The target is a bacterial regulatory protein of the TetR family from Actinomycetes, and the sequence used may cover only one domain of it. The site was a helical surface mixing small residues, aromatic rings and charged side chains, and the binder was a 113-residue nanobody. Every structure and every effect on binding described here was predicted by computation, not measured.

Target sequence: MPPQSAEPVPGPAPQRPRRADAQRNYDLLVAAARDVFHDHGVDAPLDDIARRAGVGNATMYRHFPTRRELIIAVYSGEVAELWARSQSLLAEDPPGDALFDWLHDFIAHVAAKRELALSITDDPAGRRSALFDRWHHSMRTAASALLTRAQNAGAVRADLNVSELLALANGIALTTTDAAQARRLVLLLRQGTDVPPESADSVR

Starting nanobody: QVQLQESGGGLVQAGGSLRLSCAASGNIFDLIVMGWYRQAPGKEREFVAAIVRSGFISYADSVKGRFTISRDNAKNTVYLQMNSLKPEDTAVYYCASIFPEYWGQGTQVTVSS

Backbone model:
């Protein structure tokens, strides 16, 4: 019986290919989960996610031992993308359009991901997740920067604070039935944030 | 803990190119957003580019079309390819992670006219 071919170079192998494979599989699983949860909800079978990612079940459960951990990874990616958009928008003119472009994205995120967010807020210890607090802080910081810039440019009334803006945005996201209704409500909101006519009434 | 090490800075003539590298070490699966910021003398640190682990990319308008951010997961390294450099691009360039927040020490880029 001939011996099976051993690896031609049994010395120390580069560690980078194994880490690259693990990172690639992680990212494929998260991308597949994002699509599957969007299309079929957060209760979709995990085996379907592994199949769609082209990743074996054992490898998937090694990366994500529970559904909750996969949901957290998906939601973290969504929040990160929304944050990254805010950084680009902070450099875009006019500042008013930049703020409301971001707010549209924020509202769409909240409306589309409500089920996903609810599935990770249930802490058995009765505490809010520190992760959830960090995400909330990052969104508030992004919104505050965009709002302040728009106010400094005279595009938005100076007496609006970020907490009020986000409360209105969340209200729109949680109560609207479709994207067209959400866009309509955001337009009305934006008109309400214009500089008041009295402050512009320096003429006649 | 995560450590970020920049390299690739230097002096280049206007219209030239540089490629910055940022090698990450430590708990790399926690690195969701990697990016570049820059700070010119006497100015505030400003955003340049970010890449989300998903592949989503964001650029500041001042560098869009000239700079390209990319990520090599095999090397845990983020790159900034800077083309068509202008004297206004002269700054210390910082690599950063955002969630959680980590900063590199910075690398000087100087663009001469």
């Amino acid at each position: 019986m001939p011996p099976q071919s051993a690896e031609p170079v049994p010395g120390p192998a580069p560690q980078r290919p194994r880490r690259a494979d693990a990172q690639r599989n992680y990212d494929l699983l998260v991308a597949a989960a994002r699509d599957v949860f969007h299309d079929h909800g957060v209760d979709a079978p995990l085996d379907d996610i592994a199949r769609r990612a082209g990743v074996g079940n054992a490898t998937m459960y090694r990366h994500f031992p529970t559904r909750r951990e996969l949901i957290i990874a998906v939601y973290s990616g969504e929040v990160a993308e929304l944050w990254a958009r805010s950084q680009s928008l902070l450099a875009e003119d006019p500042p008013g359009d930049a703020l409301f472009d971001w707010l549209h994205d924020f509202i769409a995120h909240v409306a589309a991901k409500r089920e996903l967010a609810l599935s990770i807020t249930d802490d058995p210890a009765g505490r809010r997740s520190a992760l959830f607090d960090r995400w909330h802080h990052s969104m508030r910081t992004a919104a505050s920067a965009l709002l302040t810039r728009a106010q400094n440019a005279g595009a938005v009334r100076a007496d609006l604070n970020v907490s009020e803006l986000l409360a209105l945005a969340n209200g729109i996201a949680l109560t609207t039935t479709d994207a067209a209704q959400a866009r309509r409500l955001v337009l009305l909101l934006r008109q309400g944030t214009d500089v008041p006519p009295e402050s512009a009434d320096s003429v006649r | 803990q995560v450590q970020l090490q920049e390299s690739g800075g230097g002096l280049v003539q206007a219209g030239g190119s540089l490629r910055l590298s940022c090698a990450a070490s430590g708990n790399i699966f926690d690195l969701i957003v990697m990016g570049w910021y820059r700070q010119a003398p006497g100015k505030e640190r400003e955003f340049v580019a970010a890449i989300v682990r998903s592949g989503f990319i964001s650029y500041a308008d001042s560098v869009k079309g000239r700079f390209t951010i990319s990520r090599d997961n095999a090397k845990n390294t983020v790159y900034l390819q800077m083309n068509s450099l202008k004297p206004e691009d002269t700054a210390v360039y910082y690599c950063a992670s955002i969630f959680p927040e980590y900063w590199g020490q910075g690398t000087q880029v100087t663009v001469s006219s």

Numbering runs sequentially along each chain, with no antibody scheme. All mutations were in the nanobody, and each round was built on and compared with the reference, meaning the best design up to that point.

The first round tried V52I in CDR2, and predicted binding was much weaker. The valine had rested against target A80 and E81, while the isoleucine variant could not be placed on the target with any confidence. Isoleucine is only one carbon larger, so a plausible reading is that this spot against the helix had almost no spare room.

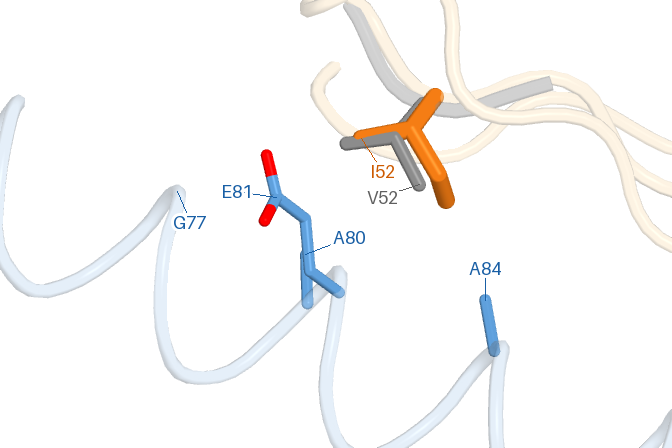
V52I near target G77, A80, E81 and A84, with the old side chain in gray, the new one in orange and target residues in blue. Each close-up shows one of several predicted models, with close polar atoms joined by dashes; the discussion ignores those that don't recur across predictions.

F56S, also in CDR2, was disfavored by the calculation. The phenylalanine had covered target E81, A84 and R85, whereas serine made a hydrogen bond to E81 alone. The nanobody also shifted, picking up contacts with target I72, W83 and R134 while its I28 left target Q23 and its S58 lost packing against target A84. An exposed hydrogen bond was probably poor compensation for a ring lying across the helix.

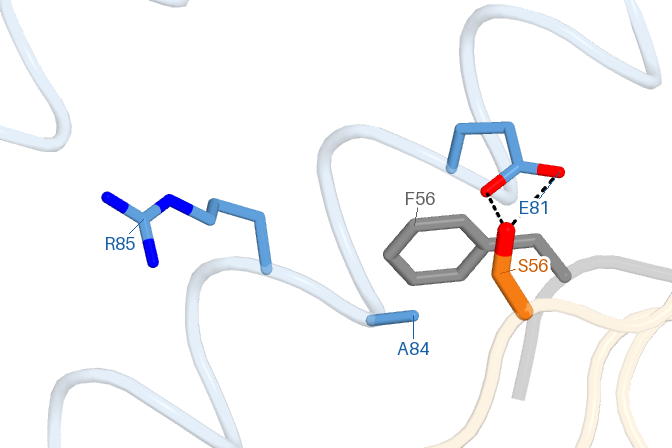
F56S beside target E81, A84 and R85.

F56L and S58N came next as a pair, and the predicted effect was strongly negative. Besides the ring contacts of F56, the reference had S58 hydrogen bonding to the backbone of target A84 and S88. The double mutant gave no reliable binding arrangement. Leucine lacks the flat face of phenylalanine and asparagine needs more space than serine, but the loss could not be assigned to either one.

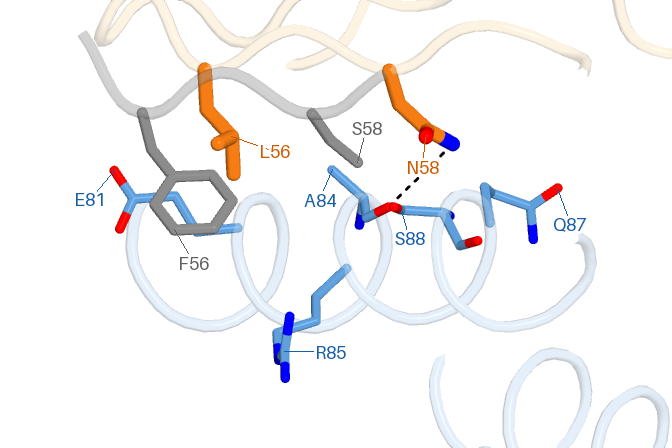
F56L and S58N with target E81, A84, R85, Q87 and S88.

With R53H in CDR2, predicted affinity was far lower. The arginine had formed a salt bridge with target D27, and with histidine the modelled complex became too uncertain to interpret. Histidine is shorter and mostly uncharged at neutral pH, so it likely supplied neither the reach nor the charge to pair with that aspartate.

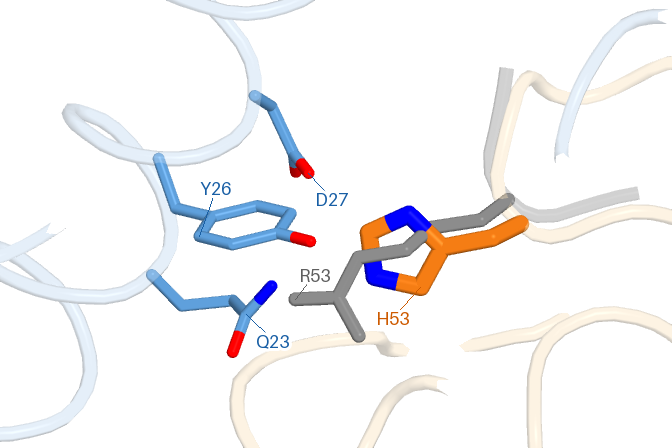
R53H next to target Q23, Y26 and D27.

In CDR3, I98L was expected to reduce affinity. Both isoleucine and leucine lay against target W83, so the contacts did not explain the difference. Moving the branch point may have altered the fit to the tryptophan or the shape of the loop.

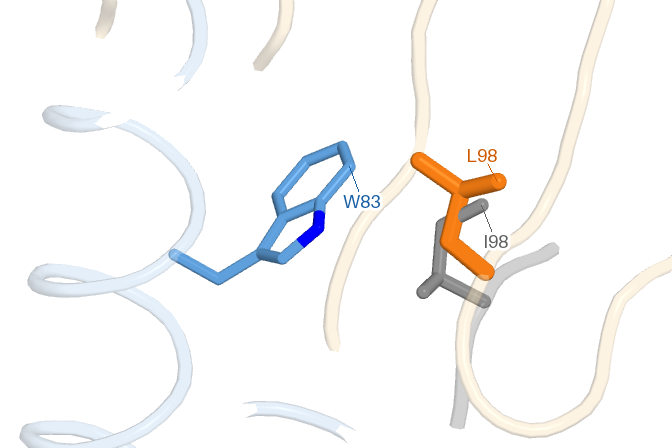
I98L and target W83.

The following round tested R53E, which the calculation strongly disfavored. The salt bridge to target D27 disappeared, and the glutamate only grazed target Q23, Y26 and D27. An acid facing another acid should be repelled. Taken with the histidine result, this suggested that the position needed a long, positively charged side chain.

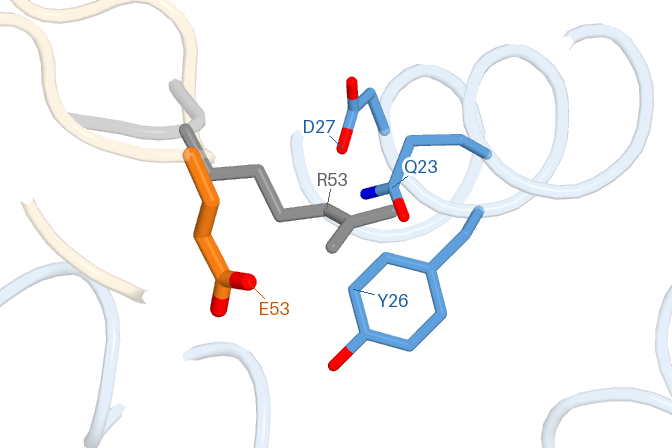
R53E alongside target Q23, Y26 and D27.

I32Q and V33L were introduced together in CDR1, and predicted binding was stronger. I32 had been at the fringe of target S76 and A80, while glutamine settled against S76. At position 33, valine had met target A80 and W83, and leucine met W83 and A84. Elsewhere, framework F47 gained a contact with target S88, and framework N73 lost its hydrogen bond to target D27.

A polar amide suits a serine neighbor, and a longer hydrophobic side chain may have filled the space beside the tryptophan better, although this round could not separate the two effects. Both mutations were carried into the new reference.

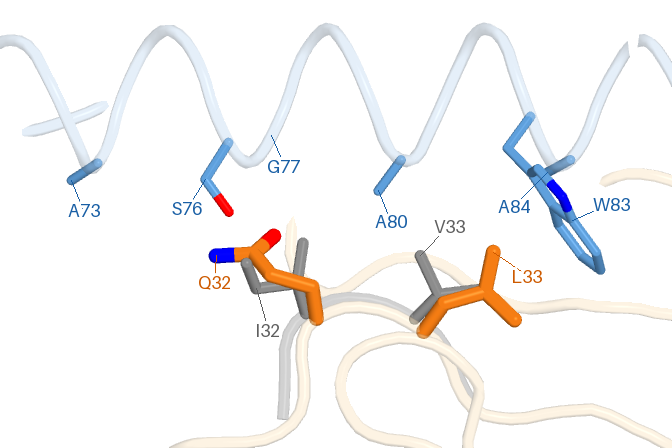
I32Q and V33L among target A73, S76, G77, A80, W83 and A84.

For S54A in CDR2, the predicted effect was large and negative. The serine had hydrogen bonded to target E81, and alanine kept no consistent contact with the target. Since the two differ only by a hydroxyl group, that bond was probably an important anchor.

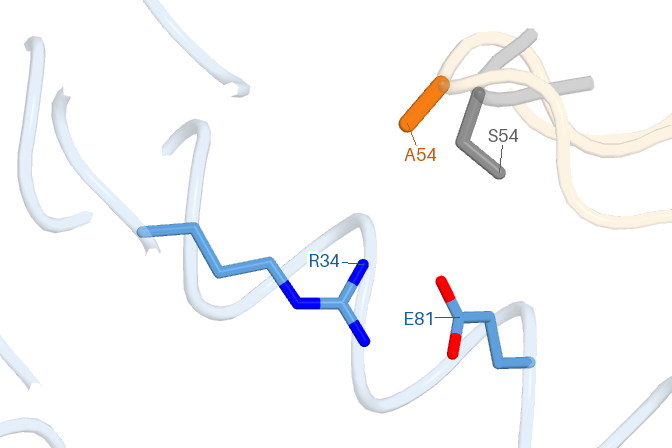
S54A with target R34 and E81.

F29L in CDR1 left predicted affinity essentially unchanged. In the reference the ring touched target Q23 and Y26, and leucine kept only Q23, while nanobody F99 gained a contact with target V79. The aromatic contact with Y26 thus appeared dispensable in this setting. The reference retained its phenylalanine.

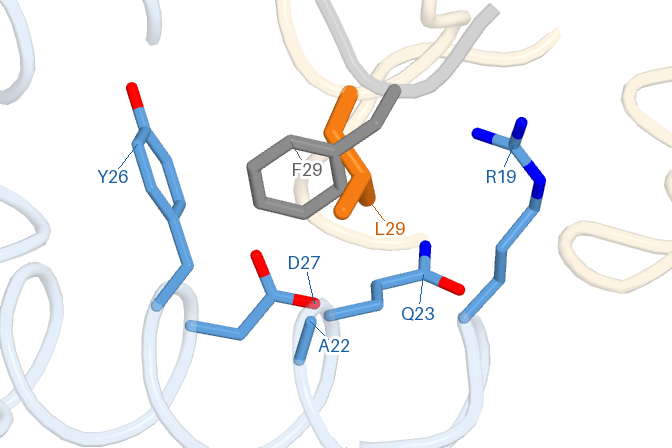
F29L near target R19, A22, Q23, Y26 and D27.

S54T was favored by the calculation. Threonine preserved the hydrogen bond to target E81 and added close contact with target G77 and E81, and nanobody F29 also came against target D27. Glycine leaves an open patch on a helix, which the extra methyl group may have covered. Alongside the alanine result, this pointed to a need for the hydroxyl, with some room for bulk beside it. The mutation became part of the reference.

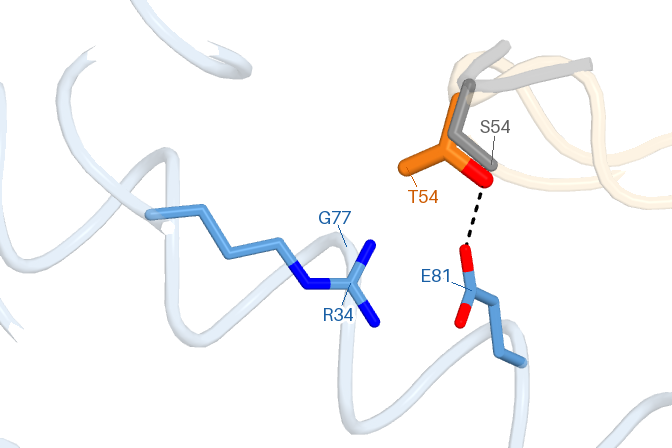
S54T beside target R34, G77 and E81.

V52Y gave a much lower predicted affinity. In place of the valine's fit against target A80 and E81, there was no dependable complex to inspect. Tyrosine is far bulkier than valine, and the result agreed with the inference from isoleucine that space here was tight.

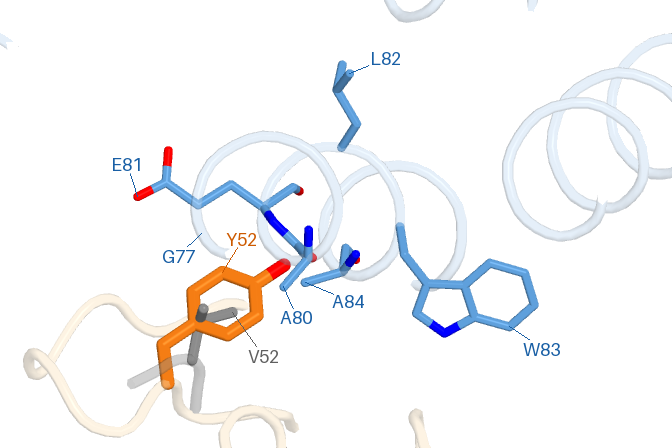
V52Y, laid onto the earlier design's pose, with target G77, A80, E81, L82, W83 and A84.

P100S in CDR3 was expected to enhance affinity. The proline had no lasting contact with the target, and serine only brushed target R134. The larger change was in CDR1, where F29 left target Q23, Y26 and D27 for I72 and S76, and I28 took over the contact with target Y26. Removing the backbone constraint of proline may have let the loops settle differently, which would make the benefit indirect. P100S was kept in the reference.

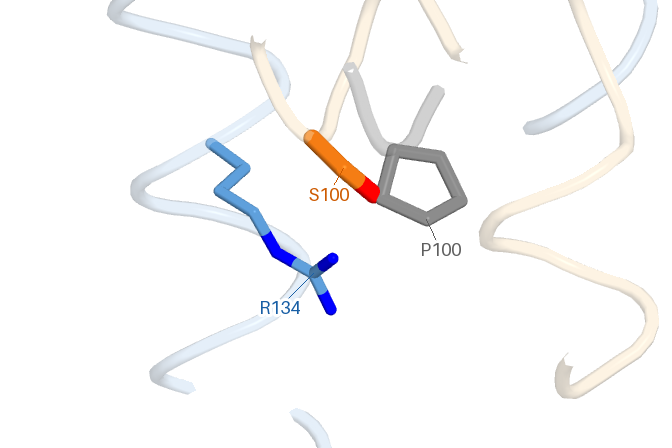
P100S and target R134.

The next round combined F29P with Y59K in CDR2, and the calculation disfavored it by a wide margin. F29 had by then been nestled against target I72, S76 and L131, and proline reached only L131. Tyrosine and lysine at position 59 both made only marginal contact with target S88. Nanobody F99 gained a contact with target W83, but the hydrogen bonds from Q32 to target S76 and from N73 to target D27, both present in this reference, were lost. Proline may have distorted CDR1, though a contribution from the lysine could not be excluded.

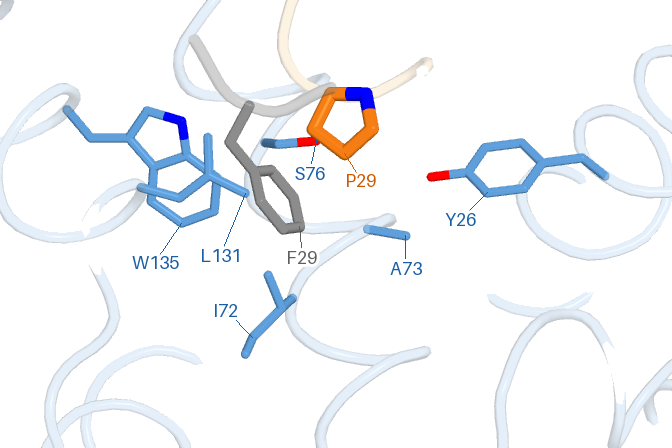
F29P among target Y26, I72, A73, S76, L131 and W135.

Pairing the reversion Q32I with F56S made predicted binding weaker. Isoleucine still touched target S76 but gave up the glutamine's hydrogen bond to it and the contact with target G77. Serine again exchanged the ring's coverage of target E81, A84 and R85 for a hydrogen bond to E81. Nanobody F29 picked up target A73, and N73 lost its bond to target D27. Because F56S had already been unfavorable alone, this round did not establish how much the glutamine was worth.

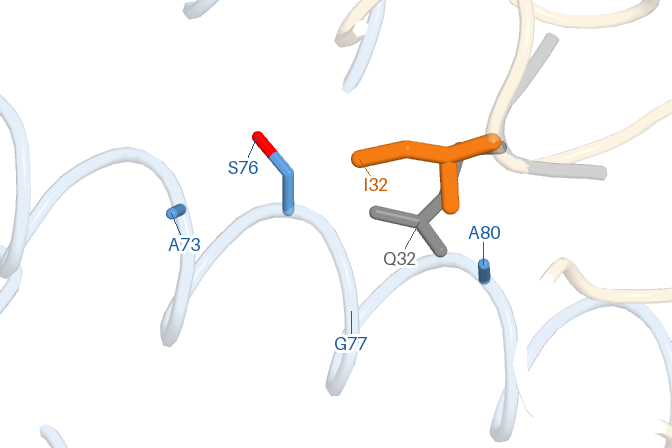
Q32I near target A73, S76, G77 and A80.

S100L had no clear predicted effect. Leucine lay against target R134 more fully than serine had, and nanobody F29 added a contact with target A73. That two such different side chains performed alike supported the idea that the earlier gain came from removing proline. Serine stayed in the reference.

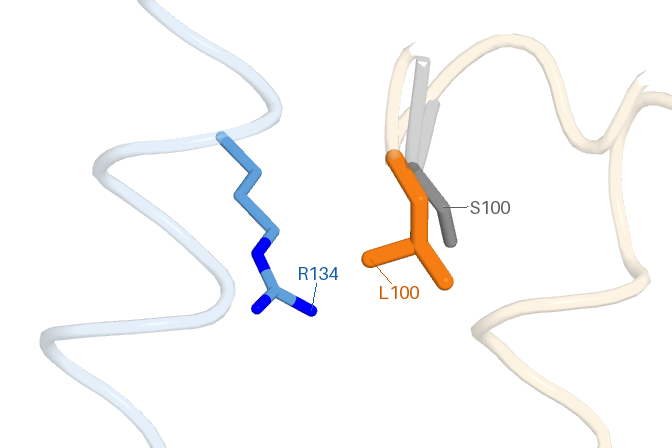
S100L next to target R134.

With S58T, predicted affinity was about the same. Serine had hydrogen bonded to the backbone of target A84 and S88 and to the S88 side chain, while threonine kept only the packing against A84. Nanobody F29 again reached target A73. Either those hydrogen bonds added little net stability or other small adjustments offset their loss. The mutation was not adopted.

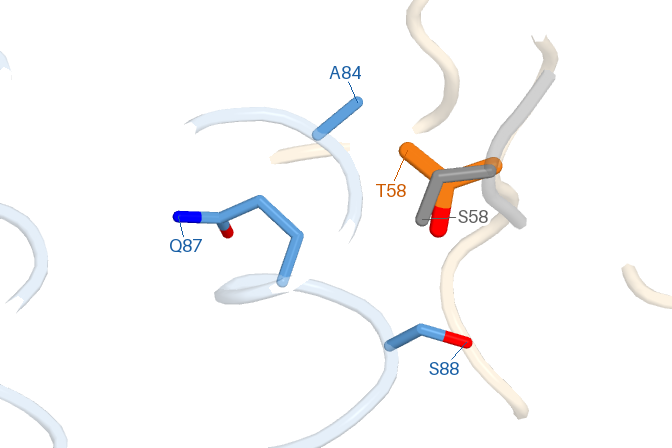
S58T with target A84, Q87 and S88.

F29Y was neither favored nor disfavored by the calculation. Tyrosine kept the phenylalanine's contacts with target I72, S76 and L131 and added A73. The patch seemed to have room for the hydroxyl without rewarding it, and the reference was unchanged.

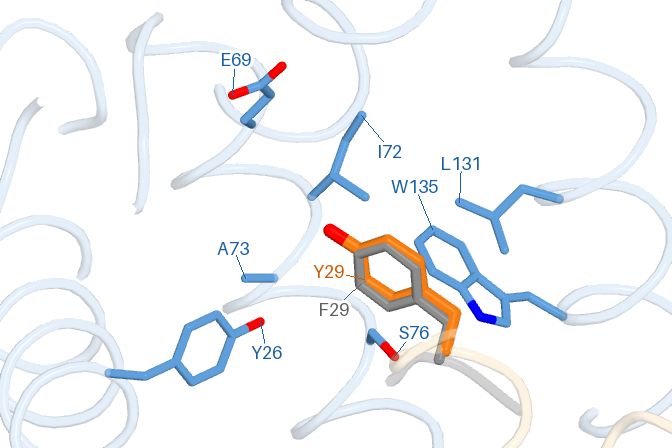
F29Y surrounded by target Y26, E69, I72, A73, S76, L131 and W135.

The best design overall carried I32Q, V33L, S54T and P100S. Its predicted binding was much stronger than that of the starting nanobody, and its interface was modelled with confidence.

Final nanobody: QVQLQESGGGLVQAGGSLRLSCAASGNIFDLQLMGWYRQAPGKEREFVAAIVRTGFISYADSVKGRFTISRDNAKNTVYLQMNSLKPEDTAVYYCASIFSEYWGQGTQVTVSS

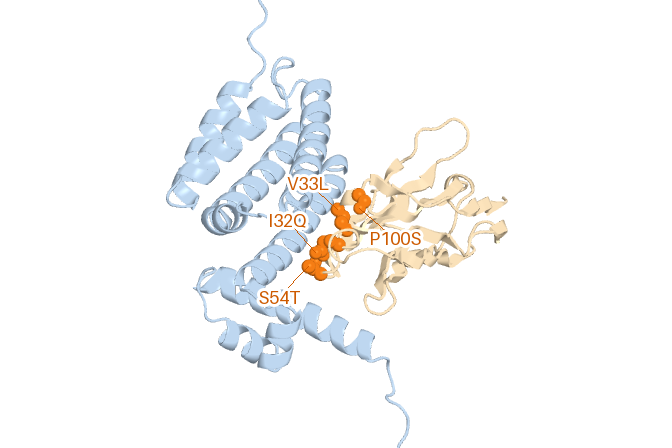
The whole final complex, with the target in pale blue, the nanobody in pale orange and the side chains that differ from the start as orange spheres.

For this target, the predictions favored a precisely fitted CDR2. That meant a compact valine at nanobody position 52 against target A80 and E81, arginine at 53 to pair with target D27, a hydroxyl at 54 for target E81, preferably from threonine, and an aromatic ring at 56 across target E81, A84 and R85. Around target W83 they favored hydrophobic side chains, with isoleucine preferred to leucine at 98. Leucine at 33 was favored as a pair with glutamine at 32, which faced target S76.

The calculation was more tolerant elsewhere, accepting phenylalanine, leucine or tyrosine at nanobody position 29, serine or threonine at 58, and serine or leucine at 100. It argued against enlarging 52, removing or reversing the charge at 53, deleting the hydroxyl at 54, giving up the ring at 56 and leaving proline at 100. Proline at 29, lysine at 59 and asparagine at 58 also deserve caution, although each appeared only within a disfavored pair.